Nanobody variants against a bacterial ATP-binding protein

The nanobody covers a surface of a bacterial ATP-binding protein where a helix lies beside a β-strand that leads into a short turn. This surface offers hydrophobic side chains, exposed backbone and several acidic groups.

Target sequence: MDIRIGVTQAPRELDLTVDDDLRDELHDRIDEAVSAGDGVLWLTDTSGREVAVPVAKIAYLEMGRDTGGRSIGFSS

Starting nanobody: EVQLVESGGGVVQPGGSLRLSCAASGFTFRHSNMYWYRQAAGIERELIASIPYLGVINYVDSVKGRFTISRDNSENTMYLQMNSLRAEDTGLYYCASTLAIQSSRSKDPDVYWGQGTLVTVSS

Backbone model:
């Protein structure tokens, strides 16, 4: 699962790969971090490197798609 | 609650072998990075080996080729096989864990620690 993080005041995005098995846990940790608005998001990539991202510096975060393919907008 | 319990420490002669175990509970073990640290008397705790949830196992130079870290995710257990032990390997050995993904309010990640198991290498 590829992750792209836009960091404020940085010239380029952070690109990371984490195990697909961590998708639900990553969603939960992102929800917590965004809600808190501060602190540090720690991610371990598939090579075993630990990456620290200050939450206040996150402009956006993009996760790879679900197994069901690209989501096209739908109305409910 | 998170618990890490080390076992396998003891007294051994130089050149001998020991196998340490770290039994884990209270978290998703297969989604954790695991570590062995040691602490000799009067010295700060030293990281000696790491085994992330995926990726590259790492050792400090002083133990490379003598120690082997491994994990069994089905048993929620990490191991340290220690061969060719030397007097300088004497110390308290701790297992430690960080979750592969976490949000922390401090500048450092949350680290879970065991209570330690004593290894004494003496002739």
């Amino acid at each position: 699962m590829d992750i792209r993080i836009g960091v404020t005041q940085a010239p380029r995005e952070l690109d990371l790969t984490v195990d697909d098995d961590l998708r639900d846990e990553l969603h939960d940790r992102i929800d917590e971090a965004v809600s808190a608005g501060d602190g540090v998001l720690w991610l371990t990539d598939t090579s075993g490197r630990e990456v620290a991202v200050p939450v206040a510096k996150i402009a956006y975060l993009e996760m790879g798609r679900d197994t069901g393919g690209r989501s096209i907008g739908f109305s409910s | 609650e998170v618990q890490l319990v080390e076992s396998g420490g003891g007294v051994v002669q130089p050149g001998g072998s020991l196998r340490l175990s770290c039994a884990a509970s209270g978290f998703t073990f297969r989604h954790s990075n695991m570590y062995w640290y040691r602490q000799a008397a009067g010295i700060e705790r030293e990281l000696i080996a790491s085994i992330p949830y995926l990726g590259v196992i790492n050792y400090v130079d002083s133990v490379k080729g003598r120690f082997t870290i491994s994990r069994d995710n089905s048993e929620n257990t990490m191991y340290l096989q220690m061969n060719s032990l030397r007097a300088e390997d004497t110390g308290l050995y701790y297992c430690a864990s960080t979750l592969a993904i976490q949000s922390s309010r401090s500048k450092d990640p949350d680290v879970y620690w065991g209570q330690g198991t004593l290894v004494t290498v003496s002739s």

All structures and effects on binding described here come from a structure prediction model, not from experiments. Numbering is sequential along each chain and follows no antibody scheme. Each candidate carries nanobody edits made to the template, the best design so far, which changes only where stated.

(1) Asn33→Gln in CDR1 accompanies Val56→Leu in CDR2. Asn33 contacts and hydrogen-bonds to target Thr44, while Val56 shares a backbone hydrogen bond with target Ser47. The calculation strongly disfavors the pair. No reliable binding pose emerges; either longer side chain might crowd the interface.

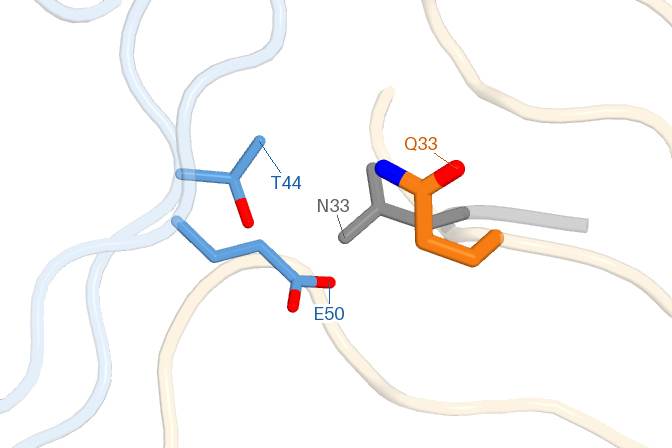
Asn33→Gln near target Thr44 and Glu50, with the old side chain gray, the new one orange and target residues blue. Each close-up shows one of several predicted models, with close polar atoms joined by dashes; some don't hold up in repeat predictions, and the text doesn't count them.

(2) Pro109→Ala replaces a CDR3 residue that rests against target Trp42. Predicted affinity decreases sharply. The model cannot place the nanobody with confidence. Proline probably both covers the indole ring and restrains the loop, roles that alanine fills poorly.

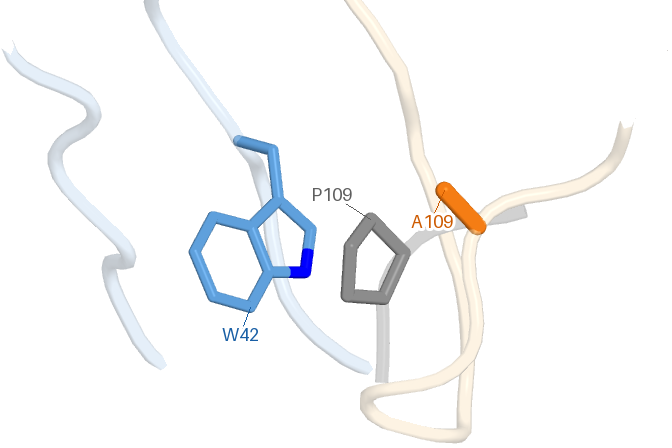
Pro109→Ala beside target Trp42.

(3) Gln102→Phe alters a CDR3 residue that meets target Trp42 through both a backbone hydrogen bond and packing. This candidate is strongly disfavored. Its pose is uncertain, but a rigid aromatic ring may not fit where flexible glutamine does.

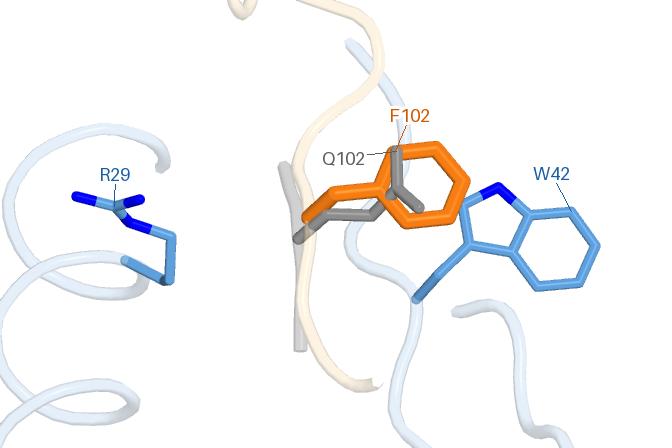
Gln102→Phe with target Arg29 and Trp42.

(4) Gln102→Ser shortens the same neighbor of target Trp42. Predicted affinity is essentially unchanged, and the template keeps glutamine. Serine retains the backbone hydrogen bond without the packing, suggesting that a small polar residue can do without that contact.

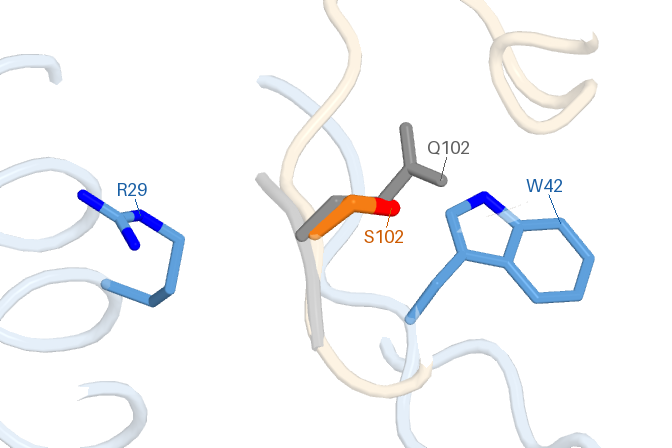
Gln102→Ser with target Arg29 and Trp42.

(5) Gln102→Arg and Ser103→Gln change the partner of target Trp42 and the next residue, which only grazes target Arg29, Ala33 and Val40. The calculation disfavors the combination. Without a dependable pose, added charge and added bulk both remain possible causes.

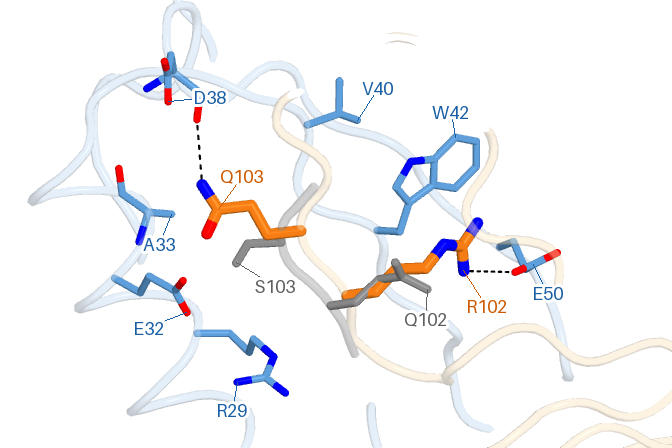
Gln102→Arg and Ser103→Gln amid target Arg29, Ala33, Val40 and Trp42.

(6) Ile101→Val trims a CDR3 side chain lodged among target Leu22, Leu26, Arg29 and Leu43. Predicted affinity increases, and this candidate becomes the template. Valine touches the same residues, so the contacts do not explain the gain. The smaller branched side chain may settle more easily between helix and strand.

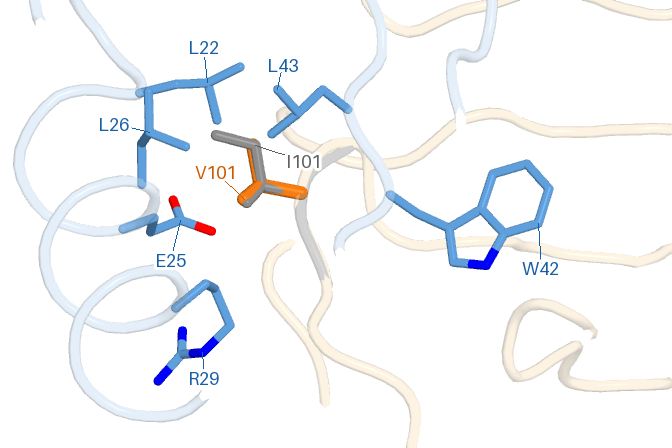
Ile101→Val among target Leu22, Leu26, Arg29 and Leu43.

(7) Asn33→Leu is combined with Asp108→Asn in CDR3. Asn33 hydrogen-bonds to target Thr44, whereas Asp108 merely brushes target Trp42. A large decrease in predicted affinity follows, with no well-defined pose. Leucine cannot form the side-chain hydrogen bond, a plausible cause, although neither edit is tested alone.

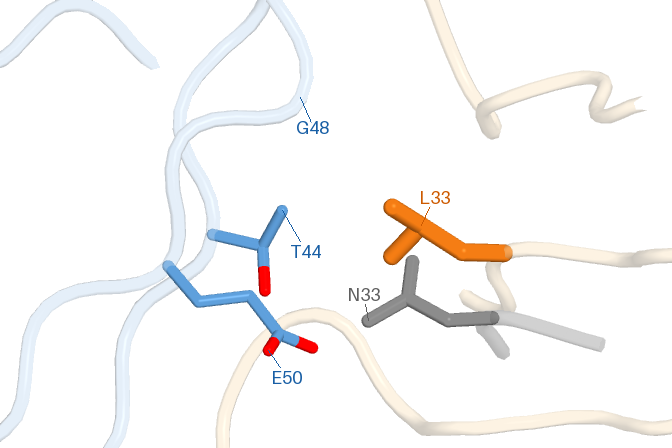
Asn33→Leu near target Thr44, Gly48 and Glu50.

(8) Gln102→Trp puts an indole in place of the glutamine lying against target Trp42. The calculation strongly disfavors it and finds no trustworthy pose. Together with the phenylalanine result, this suggests that the position has little room for aromatic bulk.

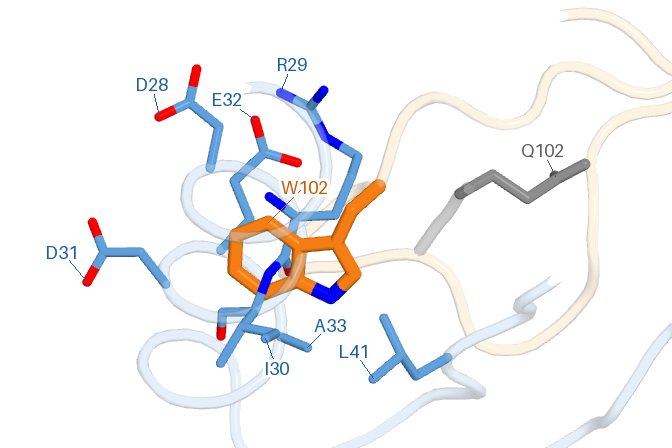
Gln102→Trp laid onto the template's pose, with target Arg29, Glu32, Ala33 and Leu41.

(9) His31→Asn in CDR1 comes with the reversion Val101→Ile. His31 hydrogen-bonds to target Asp21 and Glu25 and touches Leu22; Val101 sits between the target's helix and strand. Predicted affinity decreases greatly, and the pose becomes uncertain. Isoleucine is already the poorer residue in candidate 6, and losing histidine's contacts may add to its cost.

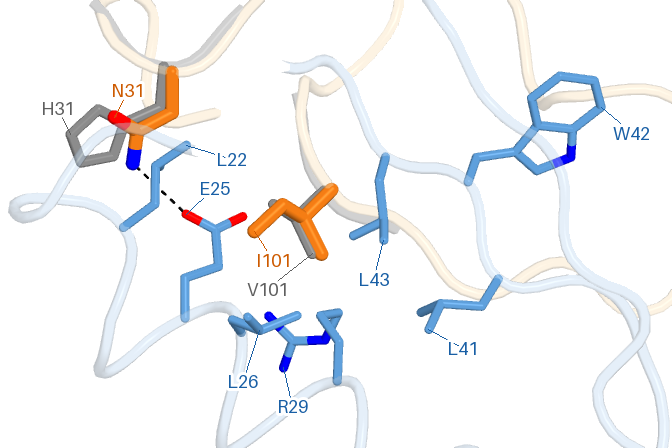
His31→Asn and Val101→Ile with target Leu22, Glu25, Leu26 and Leu43.

(10) Ser103→Val replaces a CDR3 residue in marginal contact with target Arg29, Glu32, Ala33 and Val40. The edit is favored by the calculation and enters the template. Valine packs against target Arg29 and Leu41, and nanobody Ser104 gains a hydrogen bond to target Trp42. A β-branched hydrophobic residue probably fills spare space while supporting an extended backbone.

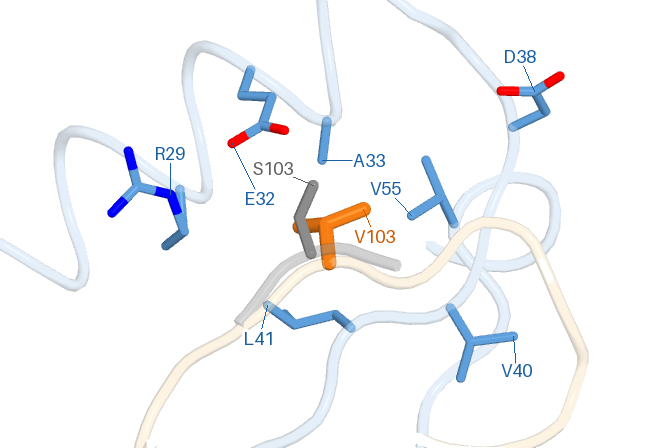
Ser103→Val among target Arg29, Ala33, Val40 and Leu41.

(11) Tyr53→Arg and Gly55→Asn both lie in CDR2. Tyr53 contacts target Asp19, Leu22, Thr44 and Asp45, hydrogen-bonding to the Asp19 and Thr44 backbones; Gly55 bonds to the backbone of target Thr46. The pair is strongly disfavored. Arg53 forms a salt bridge with target Asp19 and bonds to the Asp45 backbone, while Asn55 finds no stable partner. Nanobody Thr28 gains helix contacts, but Asn33 and Tyr35 lose their bonds to target Thr44 and Glu50, suggesting a costly shift of the interface.

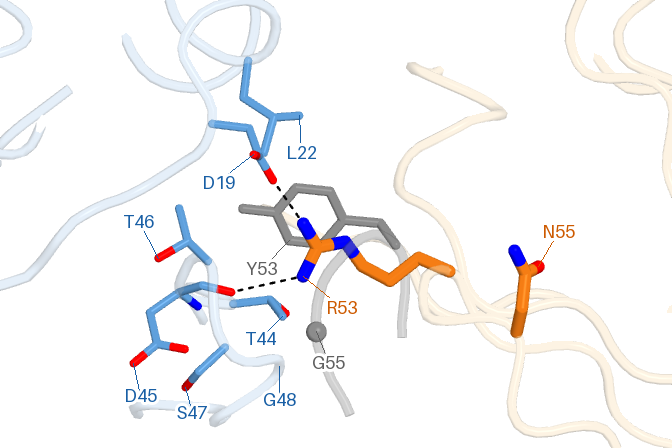
Tyr53→Arg and Gly55→Asn near target Asp19, Thr44, Asp45 and Thr46.

(12) Gln102→Ala reduces the side chain against target Trp42 to a methyl group. Predicted affinity decreases. The backbone bond persists and nanobody Arg105 gains a salt bridge to target Asp38, but Val103 loses its packing against target Leu41. Since serine is tolerated on an earlier template, polarity may matter more here than length.

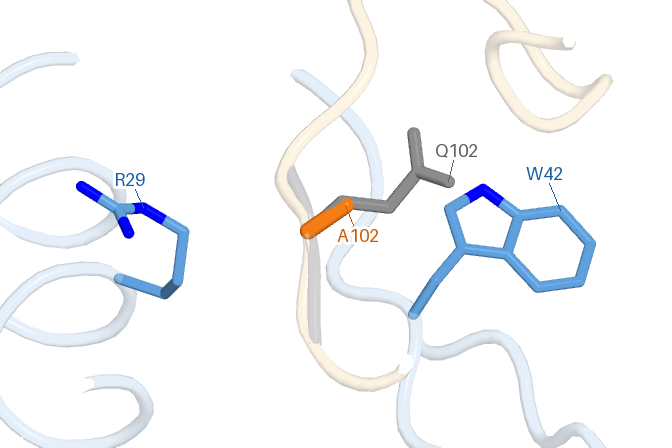
Gln102→Ala with target Arg29 and Trp42.

(13) Leu54→Ala shortens a CDR2 residue that touches target Asp19 and Thr46 and shares a backbone hydrogen bond with Gly48. The calculation is indifferent, so leucine stays. Alanine gives up only the Asp19 contact, which appears to contribute little.

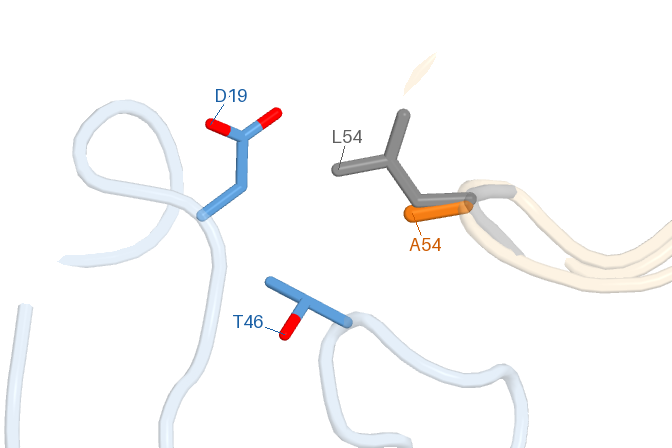
Leu54→Ala beside target Asp19 and Thr46.

(14) Ser104→Thr adds a methyl group to a CDR3 residue that pairs with the backbone of target Val40 and hydrogen-bonds to Trp42. This candidate is disfavored. Both bonds remain, threonine packs against Trp42, and nanobody Val103 and Arg105 gain contacts with target Ala33 and Asp38, respectively. These contacts leave the decline unexplained.

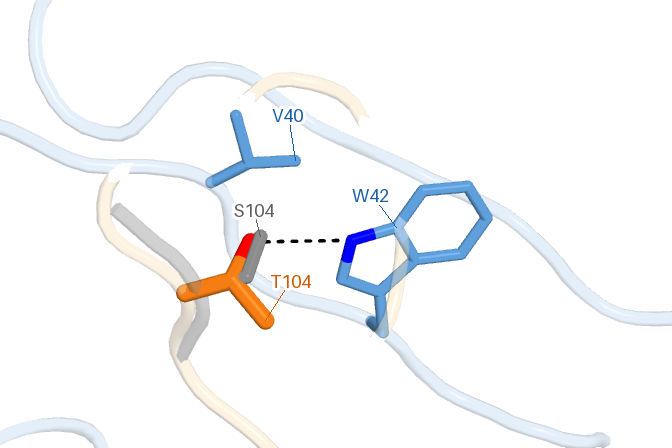
Ser104→Thr beside target Val40 and Trp42.

(15) Pro109→Glu exchanges the ring resting on target Trp42 for a flexible acid. Predicted affinity decreases steeply. Glutamate makes no lasting target contact, and nanobody Gln102 also stops packing against Trp42, although Val103 and Arg105 gain the same contacts as in candidate 14. As with alanine, losing proline probably loosens the loop around the tryptophan.

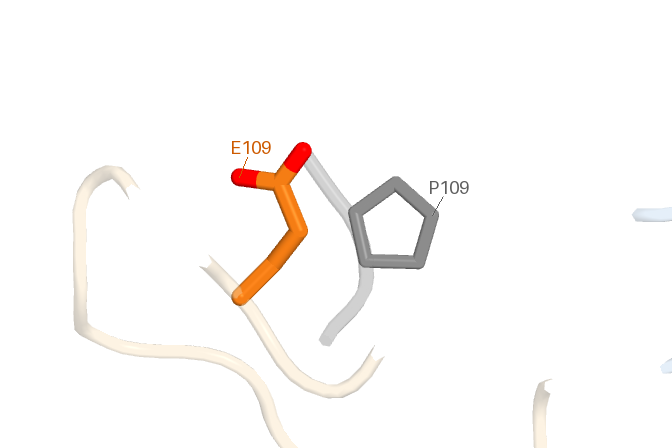
Pro109→Glu, with the template laid onto the candidate's pose.

(16) Ala100→Leu enlarges a CDR3 residue that touches target Leu22 and pairs with the Thr44 backbone. The calculation disfavors it by a wide margin. Leucine keeps the backbone bond but packs against Thr44 instead. Nanobody Asn33 and Tyr35 lose their bonds to target Thr44 and Glu50, while Tyr53 and Arg105 gain polar contacts with target Asp19 and Asp38. The extra bulk likely displaces CDR1.

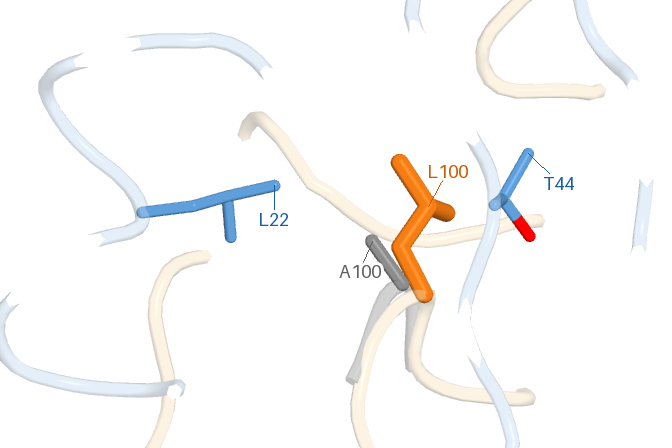
Ala100→Leu with target Leu22 and Thr44.

(17) Tyr53→His is paired with Val56→Asn. Tyr53 lies against target Asp19, Leu22, Thr44 and Asp45 and hydrogen-bonds to the backbone there; Val56 pairs with the backbone of target Ser47. Predicted affinity increases, and both edits join the template. His53 still touches Asp19, Leu22 and Thr44 without tyrosine's hydrogen bonds, and Asn56 keeps the Ser47 bond. Nanobody Asn33 gains a bond to target Glu50, while Gly55 loses its bond to target Thr46. A smaller ring may improve seating, but neither edit can be credited separately.

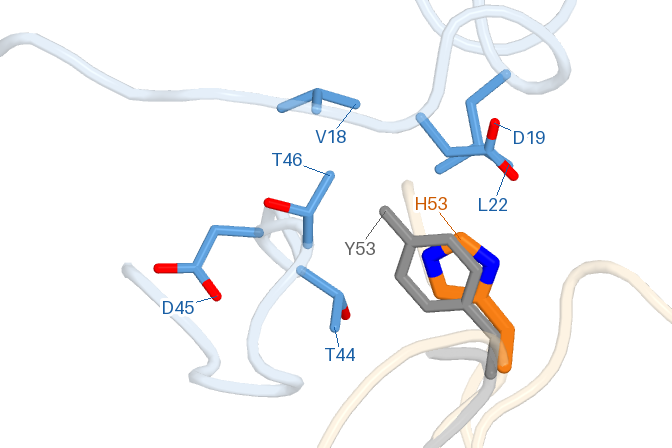
Tyr53→His among target Asp19, Leu22, Thr44 and Asp45.

(18) Asn56→Tyr changes the residue whose backbone bonds to target Ser47. Predicted affinity holds about level, and asparagine is retained. Tyrosine preserves the bond and adds packing against Ser47, implying that this position works mainly through its backbone.

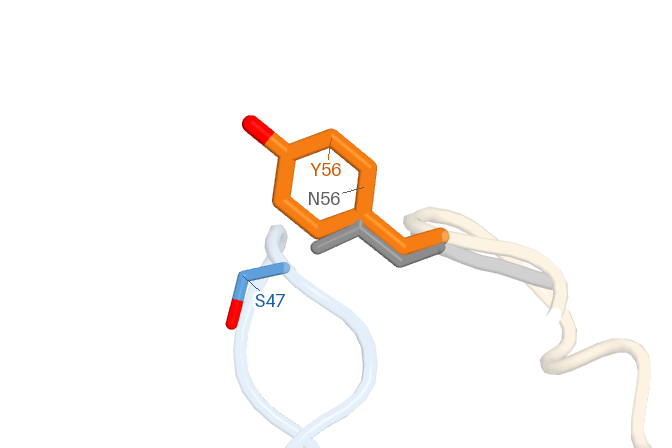
Asn56→Tyr beside target Ser47.

(19) Leu54→Ala is repeated on the current template, where leucine still touches target Asp19 and Thr46. Again the calculation shows no clear preference, and leucine remains. Alanine keeps the backbone bond to target Gly48 but loses both packing contacts, and nanobody Val103 no longer packs against target Leu41. The leucine side chain appears dispensable in either setting.

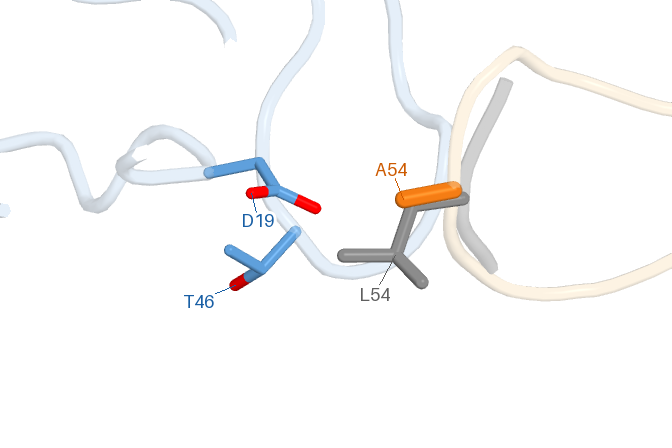
Leu54→Ala with target Asp19 and Thr46.

The best design overall is candidate 17, which carries Tyr53→His, Val56→Asn, Ile101→Val and Ser103→Val. The calculation strongly favors it over the starting nanobody and models its interface with confidence.

Final nanobody: EVQLVESGGGVVQPGGSLRLSCAASGFTFRHSNMYWYRQAAGIERELIASIPHLGNINYVDSVKGRFTISRDNSENTMYLQMNSLRAEDTGLYYCASTLAVQVSRSKDPDVYWGQGTLVTVSS

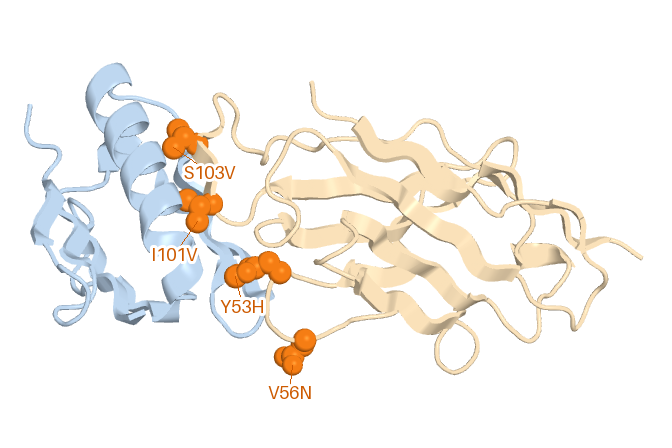
The final complex, with the target pale blue, the nanobody pale orange and side chains that differ from the start as orange spheres.

Against this target, the predictions favor a CDR3 that runs along the exposed strand, with nanobody positions 100, 102 and 104 bonding to the backbones of target Thr44, Trp42 and Val40. Compact side chains suit this stretch: alanine at 100, serine at 104, and valines at 101 and 103 between the target's helix and strand. Position 102 does best with neutral, polar glutamine or serine, and 109 with proline against target Trp42.

In CDR1, the favored designs keep hydrogen-bonding side chains: His31 toward target Asp21 and Glu25, Asn33 toward target Thr44, and Tyr35 toward target Glu50. In CDR2, histidine at 53 is favored together with asparagine at 56, while positions 54 and 56 hold the target's turn through backbone bonds and accept some variety.

The predictions argue against aromatic residues or alanine at 102, added bulk at 100 or 104, and replacing Pro109. Extra contacts alone are a poor guide, since new salt bridges do not rescue predicted affinity in candidates that lose the CDR1 hydrogen bonds to the target's strands or the packing around target Trp42.